The starting design was a nanobody modelled against small ribosomal subunit protein uS17 from Nitrososphaerota.

Target sequence: MKNIGLNIEQPTTDCDDHHCPFHGQISIRGKLIQAKLIKTKARRTAVVRIEFFHYVKKYMRYEKRRRNIIAHISPCLNVNDNDSVTIGECRPLSKNVSFVVLGRVN

Starting nanobody: QVQLVQSGGGLVQAGGSLRLSCAASVRDYSIHDMGWYRQAPGKQRELVADIDRDGSPIYADSGKGRFTISRDNAKNTVYLQMNRLKPEDTAVYYCHAIIDNEYADEAWGQGTQVTVSS

The two are predicted to dock like this:
Amino acid sequence: MKNIGLNIEQPTTDCDDHHCPFHGQISIRGKLIQAKLIKTKARRTAVVRIEFFHYVKKYMRYEKRRRNIIAHISPCLNVNDNDSVTIGECRPLSKNVSFVVLGRVN
Amino acid sequence: QVQLVQSGGGLVQAGGSLRLSCAASVRDYSIHDMGWYRQAPGKQRELVADIDRDGSPIYADSGKGRFTISRDNAKNTVYLQMNRLKPEDTAVYYCHAIIDNEYADEAWGQGTQVTVSS
């Protein structure tokens, strides 16, 4: 299991997932984002939600916005719906999947 | 919409083999993950095997060593080879896919009965 250099609880369960950041071949590159886990679909796909501020030129102010992101989640992670998680950017695993869940935020 | 069409299944004696197939009936959709689940009477639906776009599989312990999942991305088709079948493998088997869209929509096949006689 590789050390990903983050203050994130490492999984205690092993897995065979090639796209696992801890047990597989996926490297984290680019952005690290805090998000809320909305739902895990099937075995290895998660929907997470991020919040950010967007400048609206017409009203000359920032508005709080939300966006769902589809992320890979390996079977070795023990996270629940509504947990705060960190996701890390990786190579595109598909057109709509370019992030992987790294673990809960304590 | 995406439609998953299953084939294969049926009755087989213990120790025998079956091969299940499942094709996604759309040309323009990309499929992210595909897999197989099963449900025996009175039990919850459970994972059998799952395979990603790169062909990396995950197996449930119940079938590990006996079952092999594979996929043909050009045909959007997933296969499950089941060897050394046991009566405990008797269940309805469902194909599953995650659509590579903004919502990660899920699609399920119609189910196929697998019955293993002792």

Numbering is sequential along each chain, with no antibody scheme. In the binder's CDR2, Asp50 and Asp52 formed salt bridges with target Arg44, and Asp54 formed one with target Arg91. CDR1 rested His32 against target Leu93 and Val97, while CDR3 placed Ile98 near target Ala42 and Asp100 against the target's Ser94 to Asn96 loop.

All structures and outcomes here come from computation, with no measured affinities behind them. Each round mutated the best design so far and was compared with it.

Round 1 made D52F and A104I. Binder Asp52 had paired with target Arg44 and hydrogen-bonded to target His19, while Ala104 touched target Lys41 and Ile70. Predicted target engagement was greatly reduced. No reliable pose emerged, so lost polar contacts and added bulk are only candidate explanations.

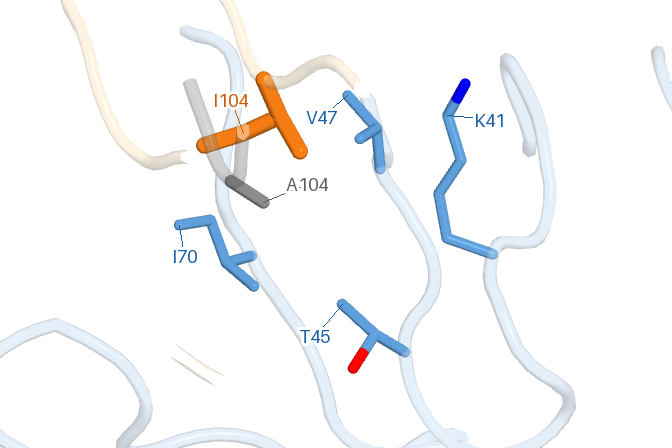
A104I near target Lys41 and Ile70, with the old side chain gray, the new one orange and target residues blue. Each close-up shows one of several predicted models, with close polar atoms joined by dashes; the text counts only contacts that most of the models share.

Round 2 combined H96Y and I98E. Both original residues lay against target Ala42, and Ile98 also met target Lys41 and Thr45. The computed outcome for binding was a steep decline, with no dependable placement of the nanobody. Putting a charge into the isoleucine's packed position may have been costly.

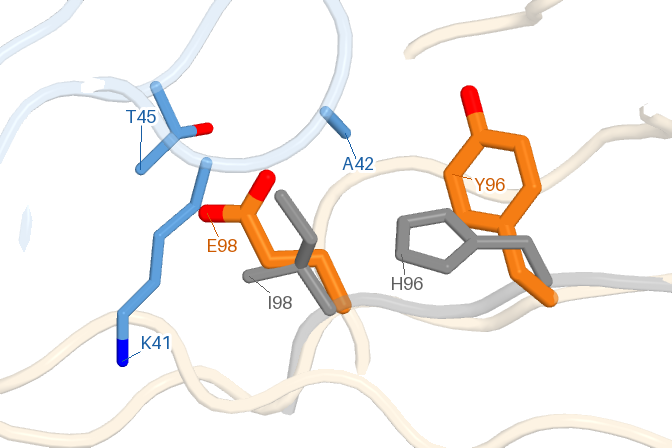
H96Y and I98E, overlaid on the earlier pose, near target Lys41, Ala42 and Thr45.

Round 3 tried D33G and Y103F. Binder Asp33 had grazed target Arg44 and Thr45, and Tyr103 used its backbone to hydrogen-bond to target Lys41. Under these mutations the modelled interface became weaker. The pose was uncertain, and the old contacts offer little explanation, though glycine may have loosened CDR1.

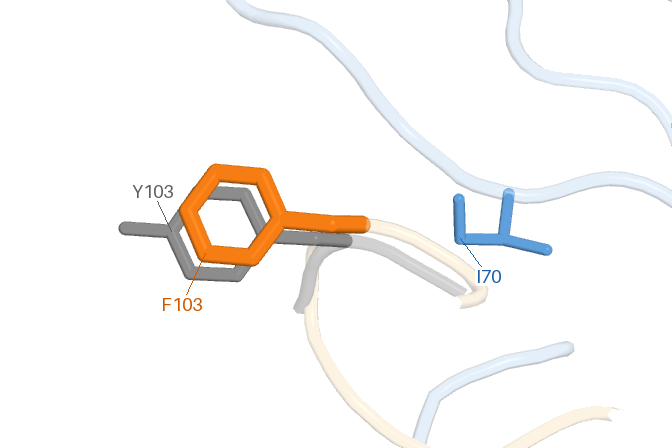
Y103F shown with target Ile70.

Round 4 paired H32Y with H96Y. Binder His32 had touched target Leu93 and Val97 and hydrogen-bonded to target Ser94, while His96 sat on target Ala42. This variant was expected to bind much more tightly, and both mutations were carried forward. Tyr32 lay against target Leu93, Ser94 and Val97, and Tyr96 stayed on target Ala42, whose backbone gained hydrogen bonds from binder Tyr37 and Glu106. The larger rings probably filled the interface better, although neither can take the credit alone. Since H96Y was acceptable here, I98E looks the likelier problem in round 2.

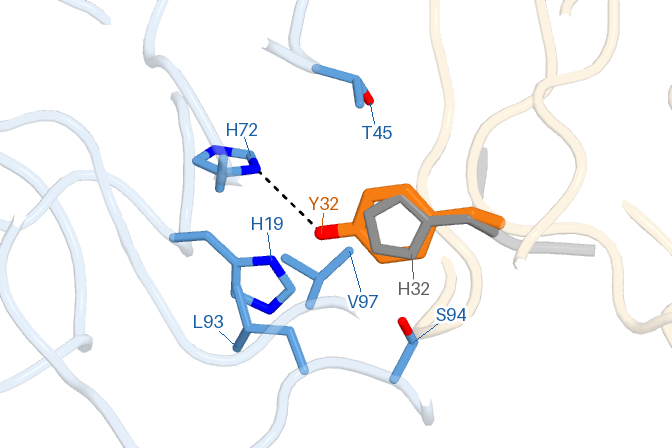
H32Y among target Thr45, His72, Leu93, Ser94 and Val97.

Round 5 introduced D33V and D100E. Binder Asp33 was only marginally in contact, whereas Asp100 hydrogen-bonded along target Ser94, Lys95 and Asn96. The result was a predicted affinity gain, and both mutations were kept. Glu100 retained hydrogen bonds to target Ser94 and Asn96 and added packing against target Ile70, Asn96 and Val97, plausibly through its extra methylene. Val33 remained peripheral.

Elsewhere, binder Tyr32 reached target Thr45 and His72, and Asp50 gained a salt bridge to target Arg43, while some contacts with target Lys41 and Ala42 disappeared. The benefit may have come partly from this resettling.

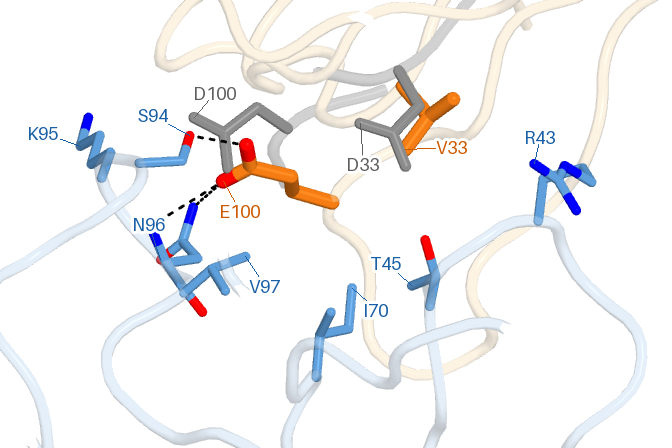
D33V and D100E with target Arg43, Thr45, Ile70, Ser94 and Asn96.

Round 6 made D50H and Y96K. Binder Asp50 had bridged target Arg43 and Arg44, and Tyr96 now leaned on target Arg43. Modelled engagement fell sharply, leaving no trustworthy pose. Removing an acid and adding a lysine beside two arginines probably spoiled the charge match.

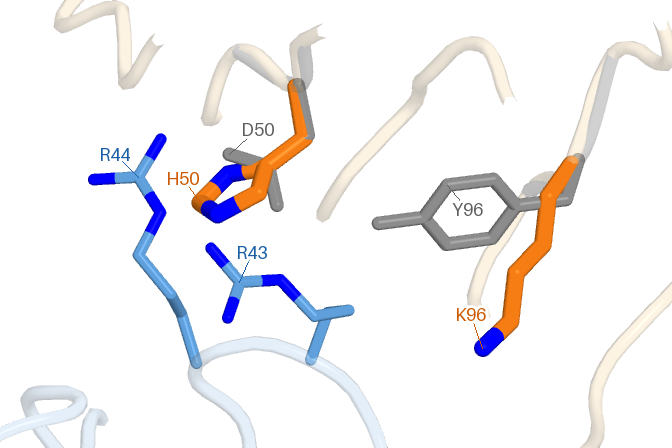
D50H and Y96K, overlaid on the earlier pose, beside target Arg43 and Arg44.

Round 7 changed CDR3 with I98T and N101L. Binder Ile98 had nestled against target Ala42, Arg43 and Thr45, while Asn101 just reached target Ile70. The predicted outcome was a large decline in binding. The complex could not be placed reliably, but a smaller, more polar threonine may have filled the isoleucine's space poorly.

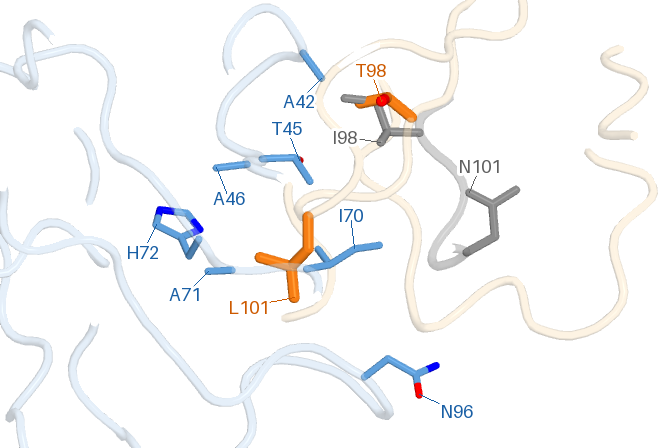
I98T and N101L, overlaid on the earlier pose, near target Ala42, Thr45 and Ile70.

Round 8 tested I58F and E106V. Binder Ile58 had fitted among target Asp17, Arg44 and Pro75, and Glu106 skimmed target Lys41 and Ala42. The computed interface became much weaker. Phe58 instead contacted target Asp16 and Arg43, Val106 met target Lys41, and binder Asp50 lost its bridge to target Arg43. Perhaps the ring could not fit where isoleucine had, though losing an acid near a lysine could also have mattered.

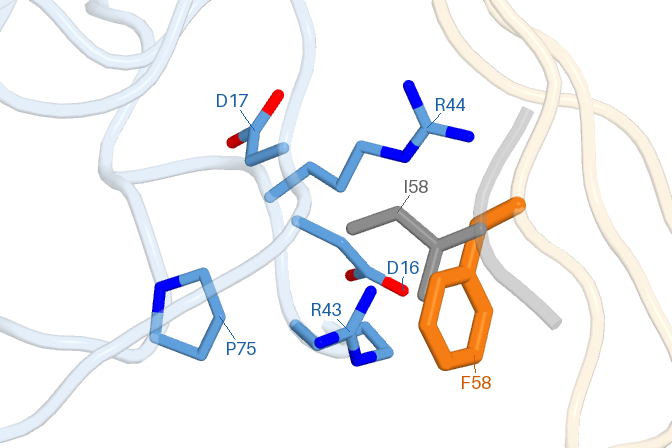
I58F among target Asp16, Asp17, Arg43, Arg44 and Pro75.

Round 9 brought Y32W and A104P. Binder Tyr32 had spanned target Thr45, His72, Leu93, Ser94 and Val97, hydrogen-bonding to the histidine, and the Ala104 backbone bonded to target Lys39. The variant was expected to bind far more weakly, and its pose was unresolved. Tryptophan may have been too bulky, or proline may have distorted the CDR3 backbone.

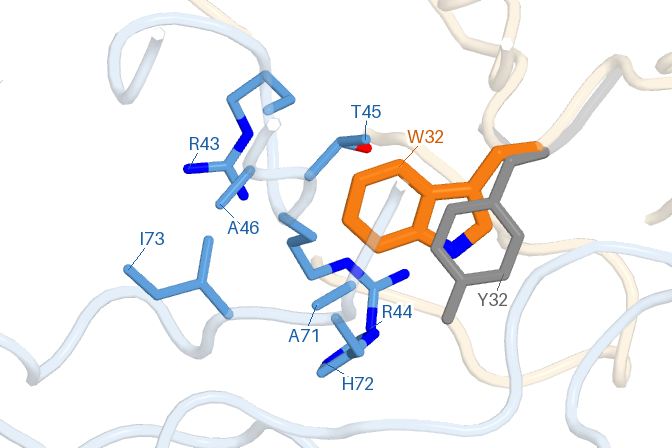
Y32W, overlaid on the earlier pose, near target Arg44, Thr45 and His72.

Round 10 made Y32A and R53V, replacing that same tyrosine and a binder arginine that rested on target Ser94. Predicted affinity showed a large loss. Ala32 only brushed target Thr45, and Val53 hardly reached target Leu93 and Ser94. Binder Asp52 and Asp54 also lost their bonds to target His19 and Arg91, respectively. The shorter side chains probably left this patch underfilled.

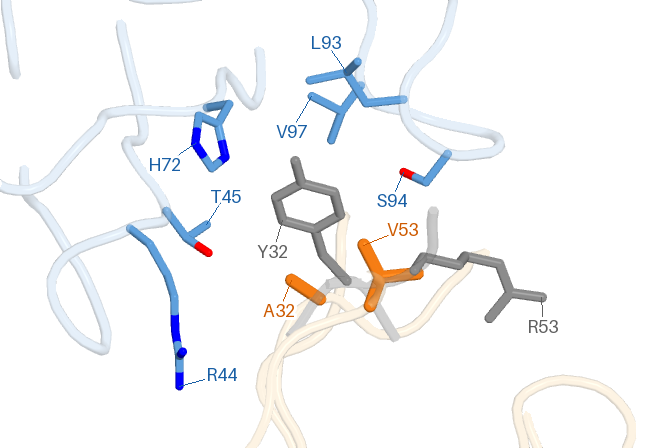
Y32A and R53V with target Thr45, His72, Leu93, Ser94 and Val97.

Round 11 tried V33P and I99F. Binder Val33 had lightly touched target Arg43 through Thr45, as Ile99 did target Ile70. Computed engagement was strongly reduced. Both replacements remained marginal contacts, while binder Tyr32 lost its packing against target Thr45. Proline may have disturbed its neighbour, but the contacts do not explain so large a drop.

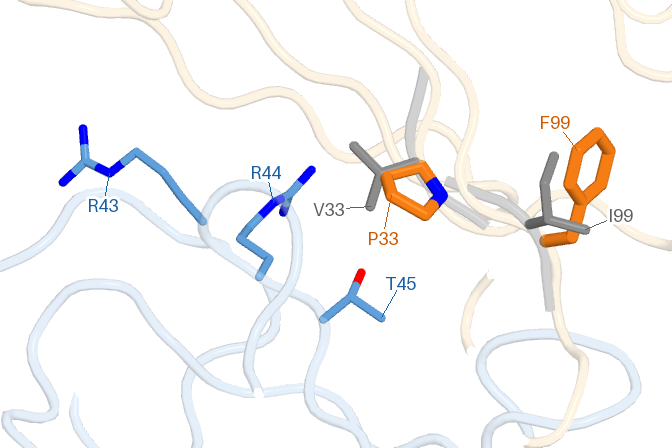
V33P and I99F with target Arg43, Arg44 and Thr45.

Round 12 combined D50L and D105S. Binder Asp50 had paired with target Arg43 and Arg44, while Asp105 sat at the fringe of target Lys39. Binding was predicted to decline severely, and no credible pose was found. Removing two acids facing basic residues likely cost electrostatic attraction.

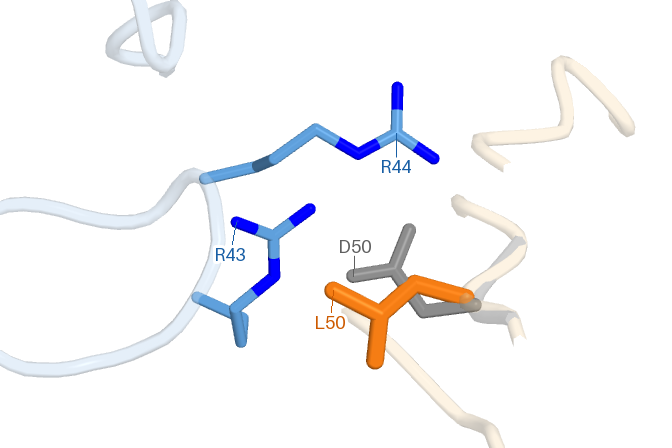
D50L, overlaid on the earlier pose, beside target Arg43 and Arg44.

Round 13 made I51D and D54S. Binder Ile51 had scarcely touched target Arg44, whereas Asp54 hydrogen-bonded to target His19 and bridged to target Arg91. The modelled interface became neither clearly stronger nor weaker, so the pair was not kept. Ser54 lay against target His18 and His19 without those polar bonds, and Asp51 stayed marginal. Either the salt bridge was dispensable or the new acid compensated by preserving the loop's charge.

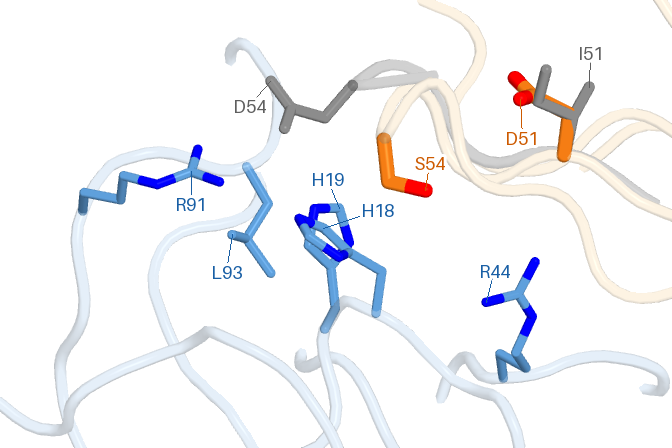
I51D and D54S near target His18, His19, Arg44 and Arg91.

Round 14 tested D50I and S56T. Binder Asp50 had held target Arg43 and Arg44, and the Ser56 backbone bonded to the latter. Much weaker binding was expected of this variant. Thr56 kept the backbone bond and touched target His18, but Ile50 traded the salt bridges for contact with target Ala42. As in rounds 6 and 12, the missing carboxylate was the likely cause, although it was never removed alone.

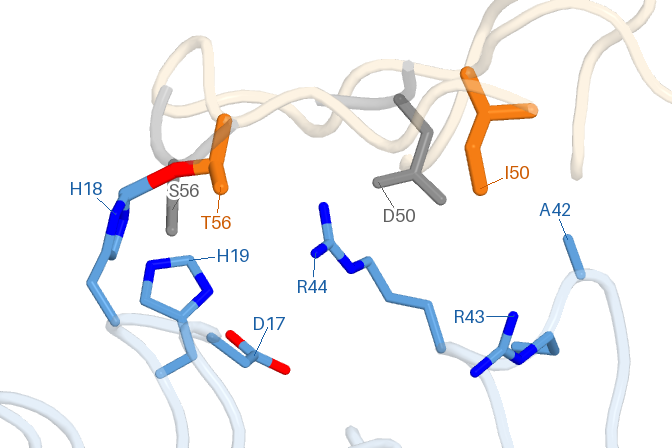
D50I and S56T with target His18, Ala42, Arg43 and Arg44.

Round 15 introduced D54N and P57A. Binder Asp54 had engaged target His19 and Arg91, while Pro57 grazed target Asp16 and Arg44. The prediction was a loss of affinity. Asn54 still touched target His19 but lacked the hydrogen bond and salt bridge, and Ala57 stayed peripheral. Round 13 tolerated losing those bonds, so uncompensated charge loss or a more flexible loop seems a better explanation.

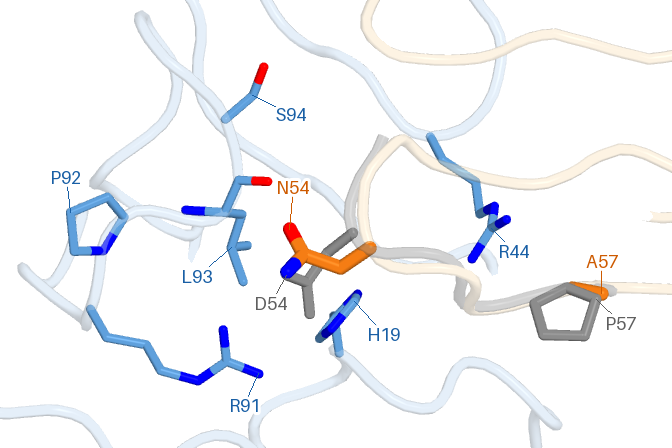
D54N and P57A near target His19, Arg44 and Arg91.

Round 16 paired P57Y with I58K. Binder Pro57 had made only glancing contacts, next to Ile58 on target Asp17, Arg44 and Pro75. Predicted engagement dropped far below the best design so far, without a reliable pose. Lysine may have been repelled by the target arginine, and replacing proline may have reshaped the loop.

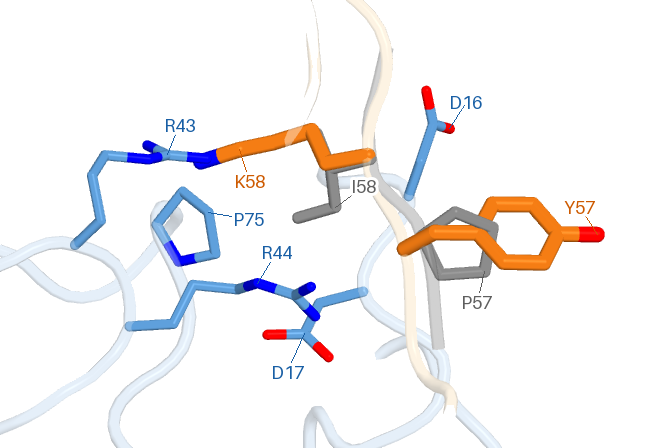
P57Y and I58K, overlaid on the earlier pose, near target Asp17, Arg44 and Pro75.

Round 17 made S30Y and Y103N. Binder Ser30 had skirted target Ser94 and Lys95, and the Tyr103 backbone bonded to target Lys39. The computed outcome was essentially no change, and neither mutation was retained. Tyr30 rested on target Lys95, and Asn103 kept the backbone bond, which presumably did not need an aromatic side chain.

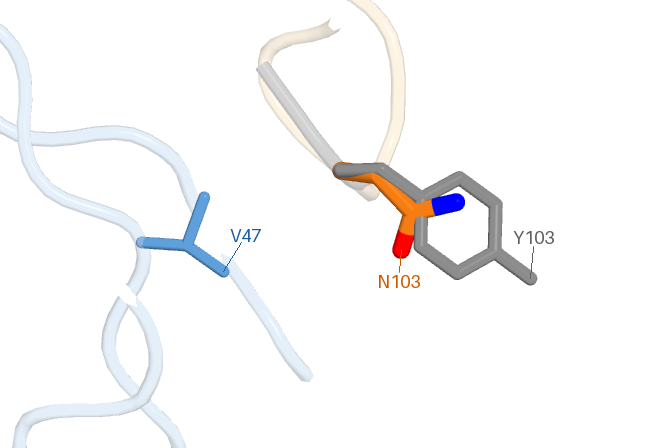
Y103N shown with target Val47.

Round 18 restored two starting residues through Y96H and E100D. Binder Tyr96 had leaned on target Arg43, and Glu100 had contacted target Ile70, Ser94, Asn96 and Val97. The modelled interface became weaker. His96 made no consistent contact, while Asp100 hydrogen-bonded to the target loop without the glutamate's packing. This suggests that at least one of the larger side chains contributed through its extra reach.

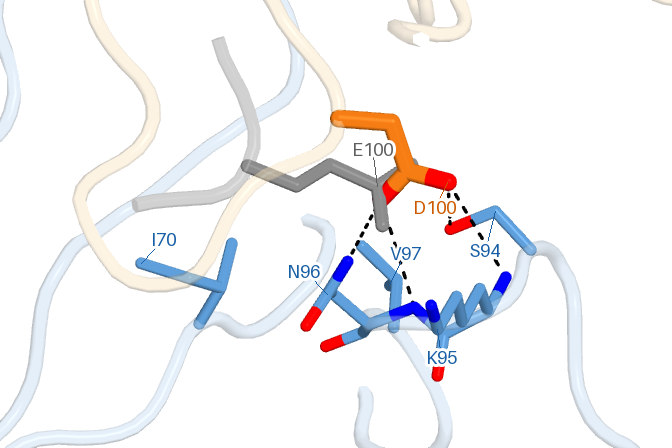
E100D with target Ile70 and the Ser94 to Val97 loop.

Round 19 tried Y32F and I98N. Binder Tyr32 had combined broad packing with a hydrogen bond to target His72, and Ile98 lay on target Ala42, Arg43 and Thr45. The variant was expected to bind much less tightly. Phe32 packed only against target Ser94, while Asn98 hydrogen-bonded to target Thr45 and the backbone of target Arg43. The tyrosine hydroxyl may have anchored its ring, and the new polar bonds may have been a poor exchange for nonpolar packing.

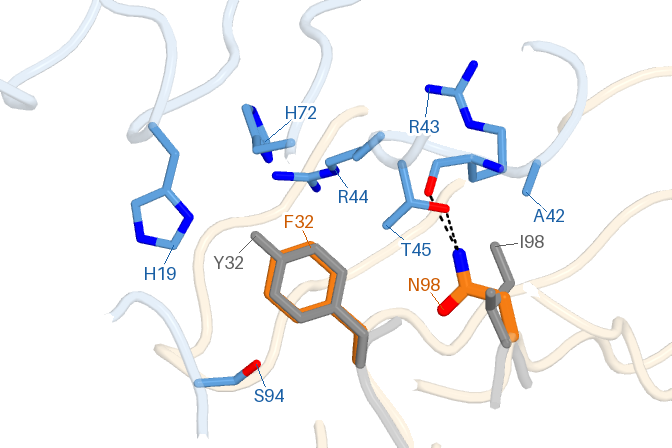
Y32F and I98N near target Arg43, Thr45, His72 and Ser94.

The best design overall came from round 5. It carried H32Y, D33V, H96Y and D100E, had a confidently modelled interface, and was predicted to bind far better than the start.

Final sequence: QVQLVQSGGGLVQAGGSLRLSCAASVRDYSIYVMGWYRQAPGKQRELVADIDRDGSPIYADSGKGRFTISRDNAKNTVYLQMNRLKPEDTAVYYCYAIIENEYADEAWGQGTQVTVSS

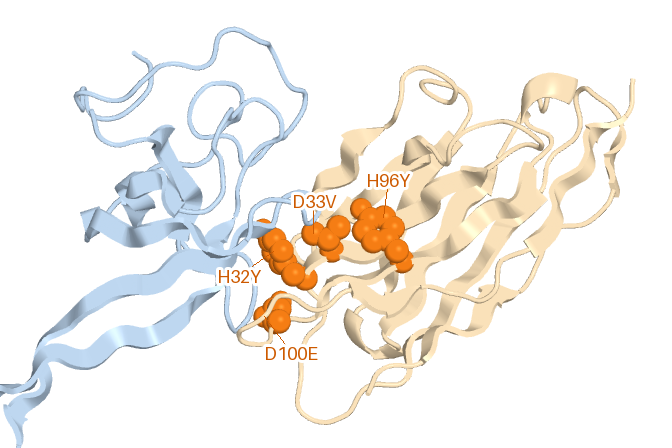
The final complex, with the target pale blue, the binder pale orange and the side chains changed from the start as orange spheres.

For this target, the predictions favored a binder with an acidic CDR2 and closely fitted packing around it. That meant Asp50 facing target Arg43 and Arg44, Asp52 by target His19 and Arg44, and isoleucines at binder positions 58 and 98. They also favored Tyr32 between target His72 and the Leu93 to Val97 loop, Tyr96 on target Arg43, and Glu100 reaching target Ile70 and Asn96, with Val33 at the margin. Binder positions 30 and 103 looked permissive, and serine at 54 was tolerated alongside a new acid at 51.

The predictions disfavored variants that removed the acid at binder position 50, put lysine near the target's arginines, made position 98 polar, replaced Tyr32 or Ile58, or introduced proline at 33 or 104. Because the mutations always came in pairs, each of these single-position preferences remains an inference.